The target is a bacterial protein containing a core-binding (CB) domain. Its sequence is: MKEQFRIFLINAGYKETTPSGNPSTVYDYLKRIDKVCEWEHTTWENLASRIGQIVTMYDVGGPKEDLGKKSHSAVINALRRYQEFVRSR

The binder is an 89-residue minibinder, which starts as: QIPYYLRNNRQARYQYYNQYLQRFRRRRRRLRRRAGRGQQARLQVVDDLFELLEDAVEAAENGEEDEEDDEELQSQFSPIEELEEALSQ

Here is the predicted structure of the unmutated complex.
């Protein structure tokens, strides 16, 4: 699941590294989905099966809004891209 | 790498991000006016990167940055390099 999401992001136009060689958005989003799996005590596959509920929970107005906003909204944005990935399968 | 003078100076980070944000807004507006149907995926990536950058500016302005380690601090700057590349067409 994680490798397929990496390929999805690259095909959408996100970068794994910056021109200066630093980790970029693909790396960051993969890290954030891993973190959400840790917080929810679940796997990438189980998270995918309920991604819509997870996005709602972390989005504005949801019970985990503060976690969704961590790292300048990288968590909620990673979750939204994961939802798009799941829908595209 | 982030410029080292930005690591411990929130005011400098705010000004650094904000100058790029202003330049990128003009370039995004130009891209939207000229983008055809084949550019919609590119516009989606650009808009996502803008959201990350705008939230980083807001966090720096309000003293609400929450990066937990050096990788997170470094990833805070990745949208600038990615936007520069994505808008350079």
């Amino acid at each position: 699941m994680k490798e397929q999401f990496r390929i999805f992001l690259i095909n959408a136009g996100y970068k794994e590294t910056t021109p200066s060689g630093n980790p970029s958005t693909v790396y960051d989003y993969l890290k954030r989905i891993d973190k959400v799996c840790e917080w929810e005590h679940t796997t990438w596959e189980n998270l995918a099966s309920r991604i819509g509920q997870i996005v709602t929970m972390y989005d504005v107005g949801g019970p985990k809004e503060d976690l969704g906003k961590k790292s300048h909204s990288a968590v909620i944005n990673a979750l939204r891209r994961y939802q798009e990935f799941v829908r595209s399968r | 790498q982030i410029p080292y003078y930005l690591r411990n100076n929130r005011q400098a980070r705010y000004q650094y991000y904000n100058q790029y944000l202003q330049r990128f807004r003009r370039r995004r507006r130009r891209l939207r006016r000229r983008a055809g149907r084949g550019q919609q995926a590119r516009l989606q990536v650009v808009d996502d990167l803008f959201e990350l950058l705008e939230d980083a500016v807001e966090a720096a302005e309000n003293g609400e940055e929450d990066e937990e380690d050096d990788e997170e601090l470094q990833s805070q700057f990745s949208p600038i390099e990615e936007l520069e590349e994505a808008l350079s067409q």

The site spans a target loop and helix running from A12 to R32, together with a second stretch from S71 to R81. The binder faces it with its second and third helices and the loop between them. All structures and binding effects here are predictions from modelled interfaces, not measurements. Mutated positions always belong to the binder, and the partners they contact belong to the target.

The first mutant changes E to D at position 67, a loop glutamate that hydrogen-bonds to target H72. After this mutation, the predicted affinity is higher. The aspartate has no lasting contact, but binder E72 gains a hydrogen bond to target S71. The shorter side chain may let its neighbours settle differently, though the contacts give no clear explanation. The mutation is carried forward.

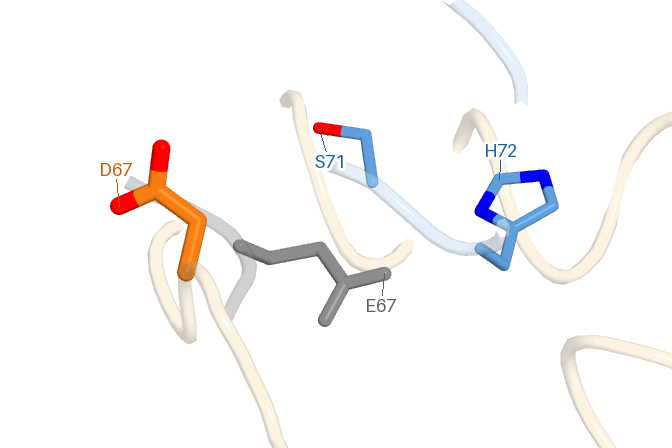
E to D at position 67 near target S71 and H72, with the old side chain gray, the new one orange and target residues blue. Dashes in these pictures mark polar contacts in a single prediction; only those that persist from model to model count as bonds in the text.

The next mutant combines E to D at position 51 with E to Q at positions 71 and 81. These glutamates form, respectively, a salt bridge with R80, a salt bridge with K31, and hydrogen bonds with T18 and S20. Once the mutations are made, the modelled interaction is weakened. Binder Q71 finds P23 and Y27, but the salt bridges at these positions vanish, and binder Q81 merely rests against T18. Any of these losses could be responsible.

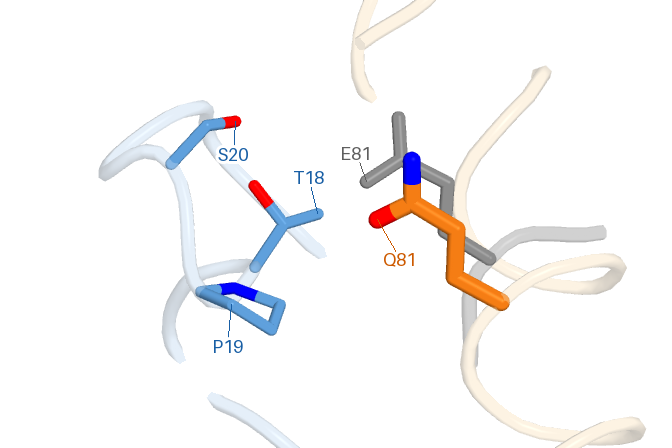
E to Q at position 81, beside target T18, P19 and S20.

In helix 2 comes D to S at position 55, where the aspartate lies against H72 and S73 and hydrogen-bonds to S73. Engineered into the best design so far, this mutation is predicted to tighten binding. Serine keeps the hydrogen bond and the H72 contact. Binder D48 and E51 now also bond to target N77, and binder L49 reaches T25, suggesting that a small, neutral residue lets the helix seat better. The serine stays.

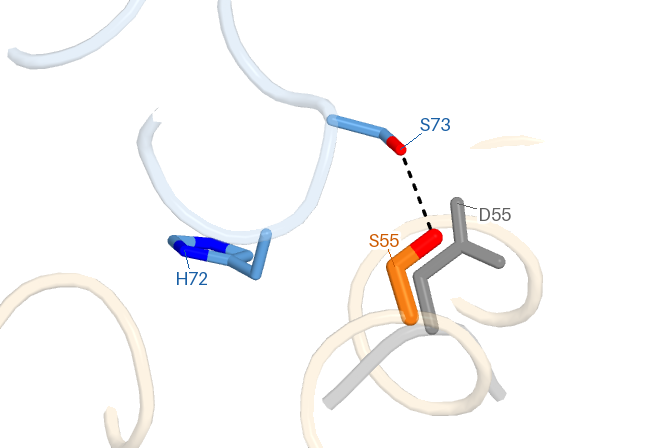
D to S at position 55, with target H72 and S73.

L to M at position 52 alters a leucine nestled among Y29, H72, A74 and N77. This variant is predicted to bind worse. Methionine loses N77, and binder D48 and L49 also give up contacts. Both side chains are hydrophobic, so the difference is probably shape: branched leucine may fill this spot better than a long, flexible chain.

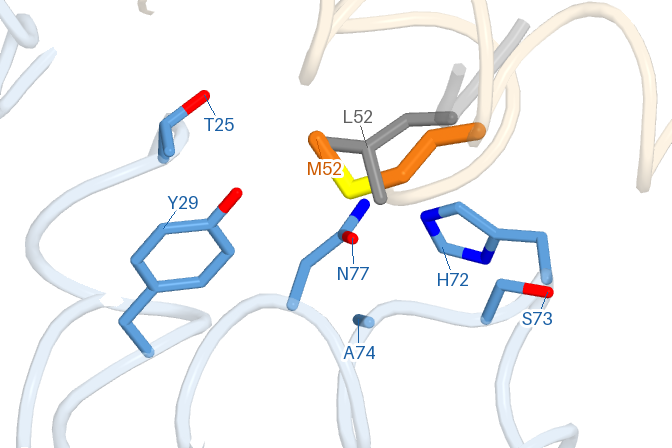
L to M at position 52, among target Y29, H72, A74 and N77.

Helix 3 next receives E to D at position 72, Q to M at position 76 and E to S at position 82. Binder E72 pairs with R32 and hydrogen-bonds to S71 and H72, binder Q76 leans on H72, and binder E82 bonds to the backbone and side chain of T25. Following these mutations, computed binding is reduced. The aspartate bridges K31 and R32 but leaves S71 and H72, the methionine keeps H72, and the serine bonds only to S24. Lost reach at 72 or 82 is a plausible cause.

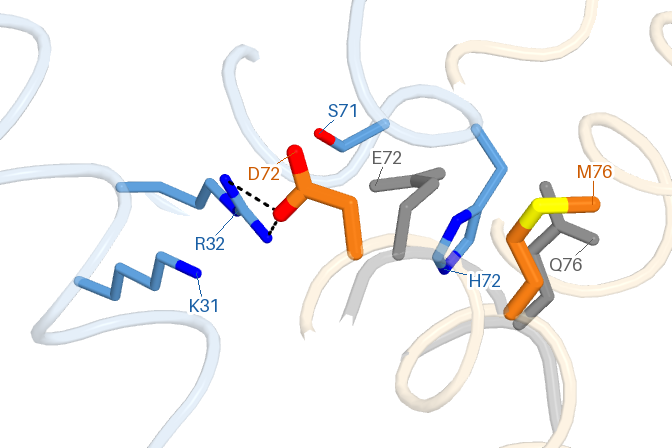
E to D at position 72 and Q to M at position 76, with target K31, R32, S71 and H72.

Another mutant joins D to T at position 48, L to F at position 52 and S to K at position 75. The aspartate hydrogen-bonds to Y14, Y29 and N77 and pairs with R81, the leucine fills its niche beside Y29, and the serine's backbone bonds to H72. After these mutations, the predicted affinity is much lower. Threonine bonds to Y14 and R81 but cannot form a salt bridge, phenylalanine contacts only H72, and lysine lies against D28. Losing Y29 and N77 at both helix 2 positions probably matters, though the effects cannot be separated.

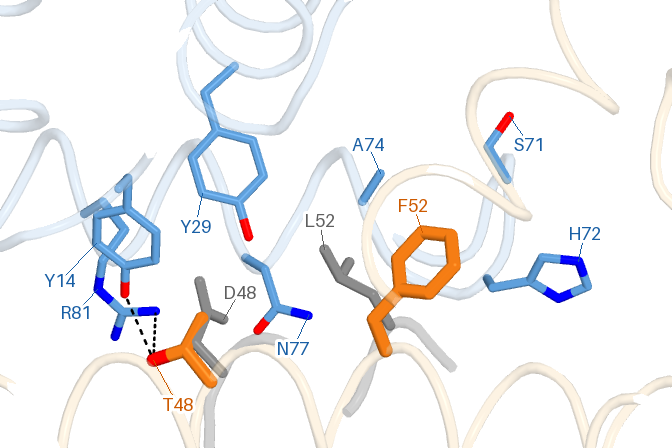
D to T at position 48 and L to F at position 52, with target Y14, Y29, H72, N77 and R81.

E to N at position 82 is then tried alone, replacing the glutamate that lies along S24 and bonds to T25. Once it is made, the modelled interaction is severely undermined. Asparagine hydrogen-bonds to S24 and loses T25. A carboxylate is a good acceptor for backbone NH and hydroxyl groups, and the shorter, neutral amide may lack the reach, the charge or both.

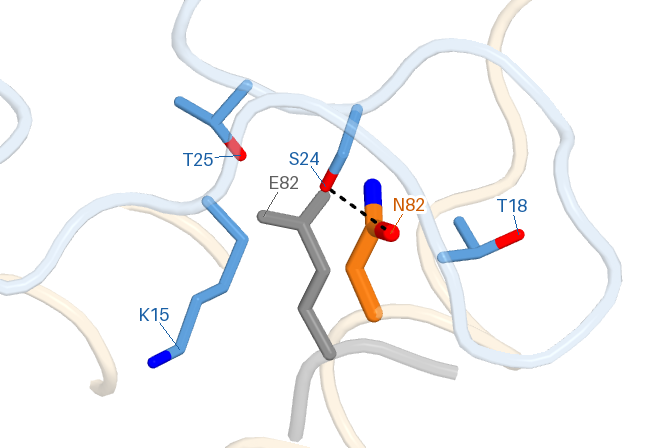
E to N at position 82, near target S24 and T25.

The following mutant has E to D at position 51, S to E at position 75 and E to D at position 81. Binder E51 engages N77 and R80, the backbone of binder S75 bonds to H72, and binder E81 holds T18, P19 and S20. Engineered into the best design so far, these mutations are predicted to loosen binding. Binder D51 only grazes N77, and binder D81 keeps just part of its hold on the loop. The new glutamate bridges K31 and R32 but sits close to negatively charged D28, so repulsion may add to the cost of shortening the other acids.

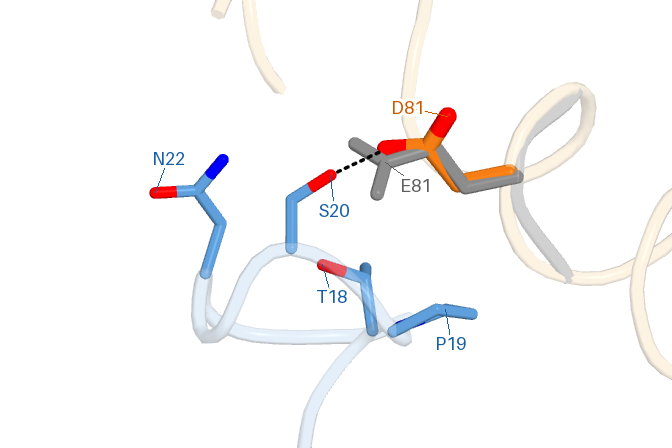
E to D at position 81, with target T18, P19, S20 and N22.

D to F at position 48 replaces the aspartate linking Y14, Y29, N77 and R81. The variant is expected to bind far worse. The ring lies against R81 and E84, without the hydrogen bonds or salt bridge, and binder E51 loses N77 and R80. Although tyrosines border this spot, it appears to need a compact polar partner more than another aromatic ring.

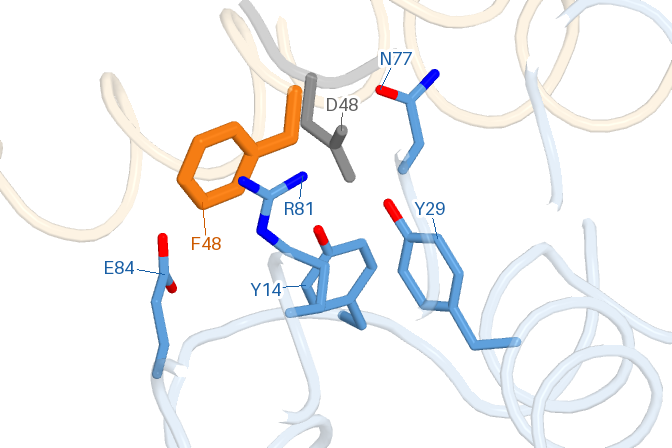
D to F at position 48, with target Y14, Y29, N77, R81 and E84.

E to I at position 72 exchanges the glutamate that engages R32, S71 and H72. Following this mutation, predicted binding is reduced. Isoleucine only brushes D28, K31 and R32. A hydrocarbon side chain offers neither charge nor hydrogen bonds, which likely makes it a poor match for this polar patch.

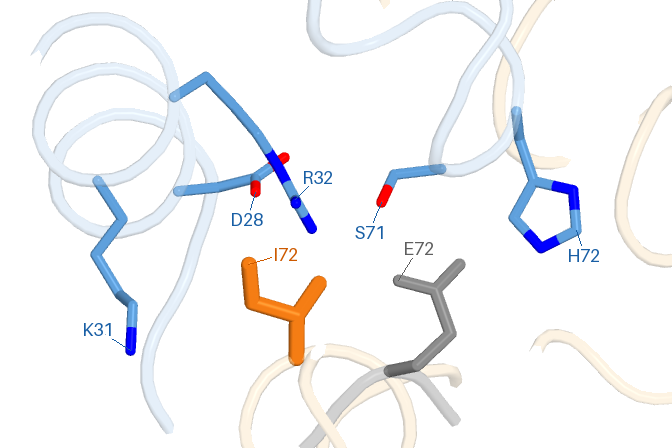
E to I at position 72, with target K31, R32, S71 and H72.

At the binder's N-terminus, Q to M at position 1 changes a residue in only glancing contact with S20 and N22. After the mutation, the computed affinity is lower. Methionine is just as loosely placed, and the contacts do not explain the result.

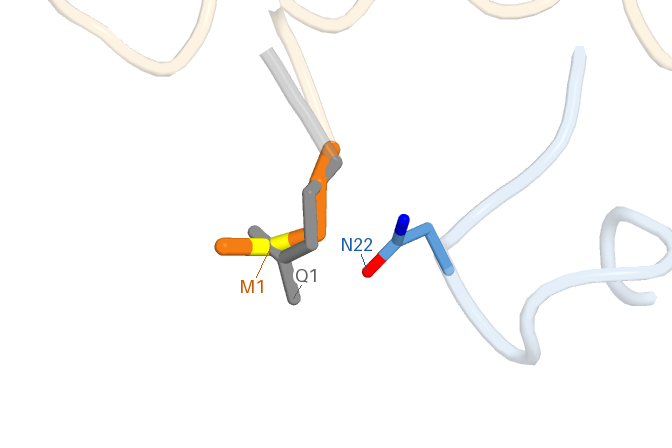
Q to M at position 1, near target N22.

Helix 2 then takes V to F at position 45, L to F at position 49 and L to N at position 52. The valine covers G13 and Y14, the first leucine meets T25, and the second sits among Y29, H72, A74 and N77. Once these mutations are made, the predicted interaction is greatly weakened. The model finds no reliable bound arrangement, so new contacts cannot be read. Bulky rings and a polar amide may together spoil the hydrophobic face.

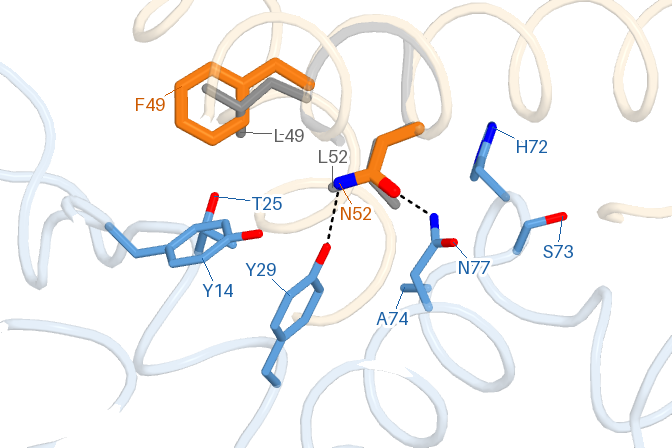
L to N at position 52 and L to F at position 49, with target Y14, T25, Y29 and H72.

The next mutant combines V to I at position 45 with E to D at positions 68 and 71. The valine rests on G13 and Y14, binder E68 has no persistent partner, and binder E71 bonds to Y27 and pairs with K31. Engineered into the best design so far, the mutations are predicted to tighten binding. Isoleucine keeps the valine's partners, binder D68 remains free, and binder D71 largely withdraws while binder D69 takes up a salt bridge with K31. Fuller packing or a rearranged loop could explain the gain. All three mutations are carried forward.

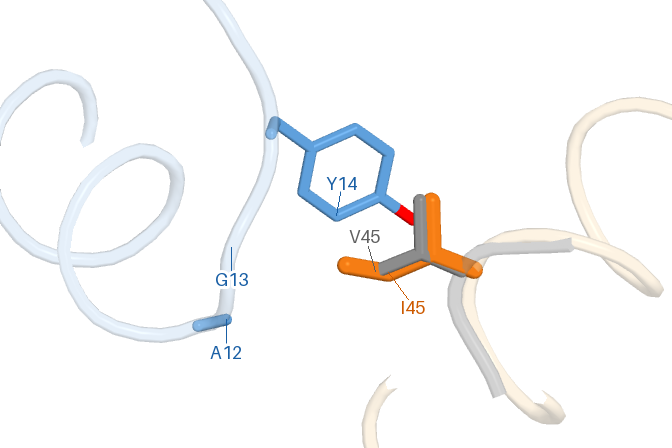
V to I at position 45, with target A12, G13 and Y14.

A to R at position 41, E to Q at position 51 and E to N at position 82 come together. The alanine skims A12, binder E51 engages N77 and R80, and binder E82 holds T25. This variant is predicted to bind far worse. The binder shifts, and its arginine contacts A12 and pairs with E84 but approaches positively charged R81. Glutamine keeps N77 without the R80 salt bridge, and asparagine again trades T25 for S24. That last mutation was very costly alone, so it may account for much of the drop.

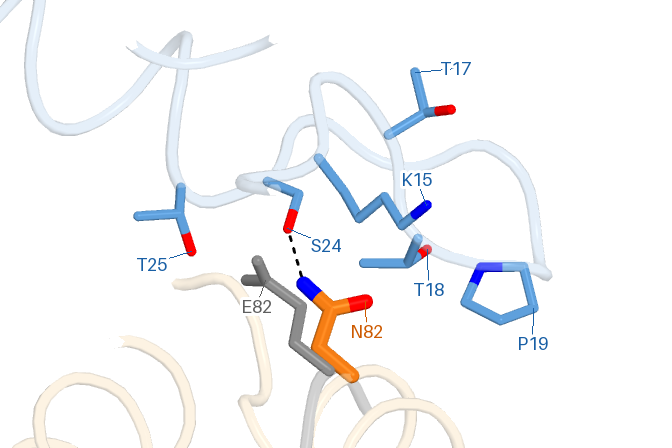
E to N at position 82, with target K15, T18, S24 and T25.

L to M at position 52 returns in the updated design, where the leucine still contacts Y29, H72, A74 and N77. Following the mutation, modelled binding is reduced. Methionine retains only Y29 and A74, and binder D48 and L49 lose the same contacts as before. The repeat supports a preference for leucine's shape.

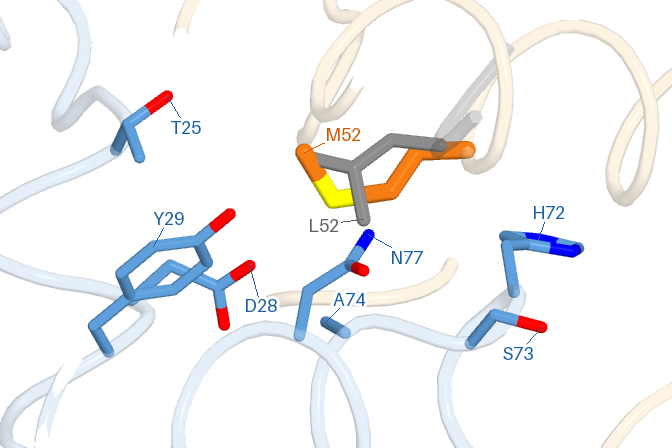
L to M at position 52, with target T25, Y29, H72, A74 and N77.

E to D at position 82 shortens the side chain bonded to T25 while keeping its charge. After this mutation, the predicted affinity is much lower. Like serine and asparagine, aspartate bonds to S24 instead, and the binder shifts, shedding contacts along helix 2. Charge alone is thus not enough, and glutamate's length seems necessary to reach T25.

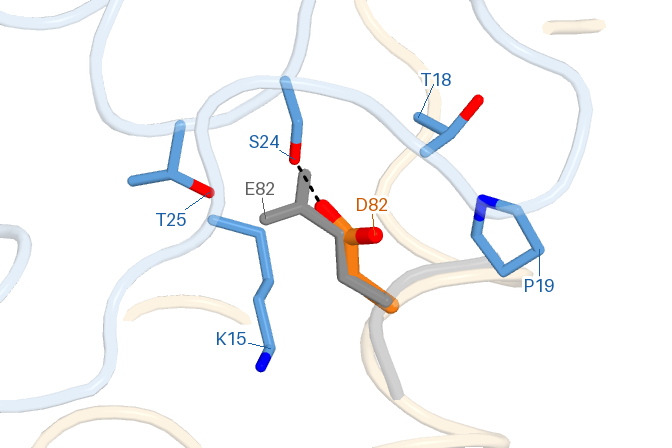
E to D at position 82, with target K15, T18, S24 and T25.

A further mutant has A to R at position 41, E to Q at position 51 and E to D at position 72. The alanine lies at the edge of A12, binder E51 engages N77 and R80, and binder E72 bonds to S71 and H72. Once they are made, the computed interaction is strongly undermined. The binder shifts, arginine again sits between attractive E84 and repulsive R81, glutamine loses R80, and aspartate scarcely reaches K31. Position 82 is unchanged, so this combination is damaging in itself, though no single culprit is isolated.

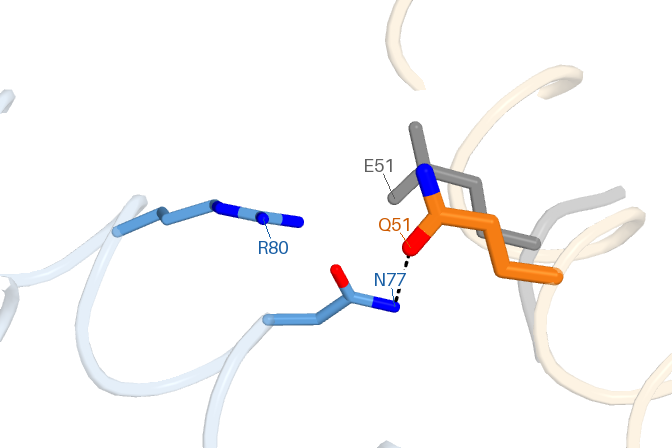
E to Q at position 51, with target N77 and R80.

The best design overall carries V to I at position 45, D to S at position 55, and E to D at positions 67, 68 and 71. It is predicted to bind far better than the starting design, with a confidently modelled interface. Its sequence is: QIPYYLRNNRQARYQYYNQYLQRFRRRRRRLRRRAGRGQQARLQIVDDLFELLESAVEAAENGEEDDDDDDELQSQFSPIEELEEALSQ

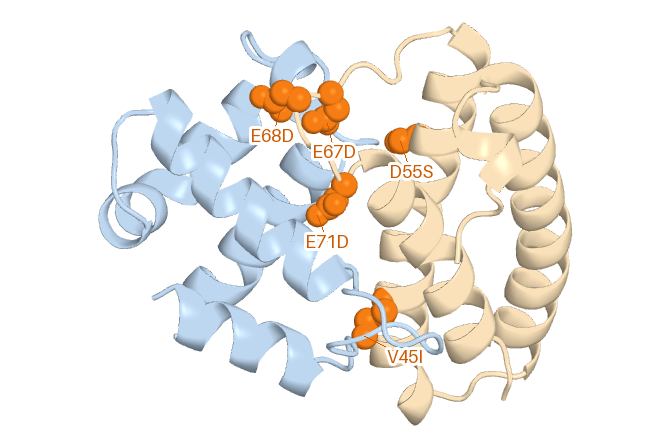
The final complex, with the target pale blue, the binder pale orange and the side chains that differ from the start as orange spheres.

For this target, the predictions favor a binder with an aliphatic face surrounded by precisely placed polar groups. On helix 2, they favor aspartate at 48 for target Y14, Y29, N77 and R81, leucine at 52 among Y29, H72, A74 and N77, and a small serine at 55 for S73. Isoleucine at 45, leucine at 49 and a glutamate at 51 that reaches R80 complete this face, although those positions were changed only in combinations.

On helix 3, they favor full-length glutamate at 82 for target T25, glutamate at 72 for S71 and H72 and, less certainly, glutamate at 81 for the T18 to S20 loop. The binder's connecting loop accommodates shorter acids, with position 69 meeting target K31 and R32.

The predictions argue against shortening position 82, putting a hydrophobic residue at 48 or 72, or exchanging the leucine at 52 even for methionine. More tentatively, they discourage crowding helix 2 with aromatic rings and placing like charges beside target D28 or R81.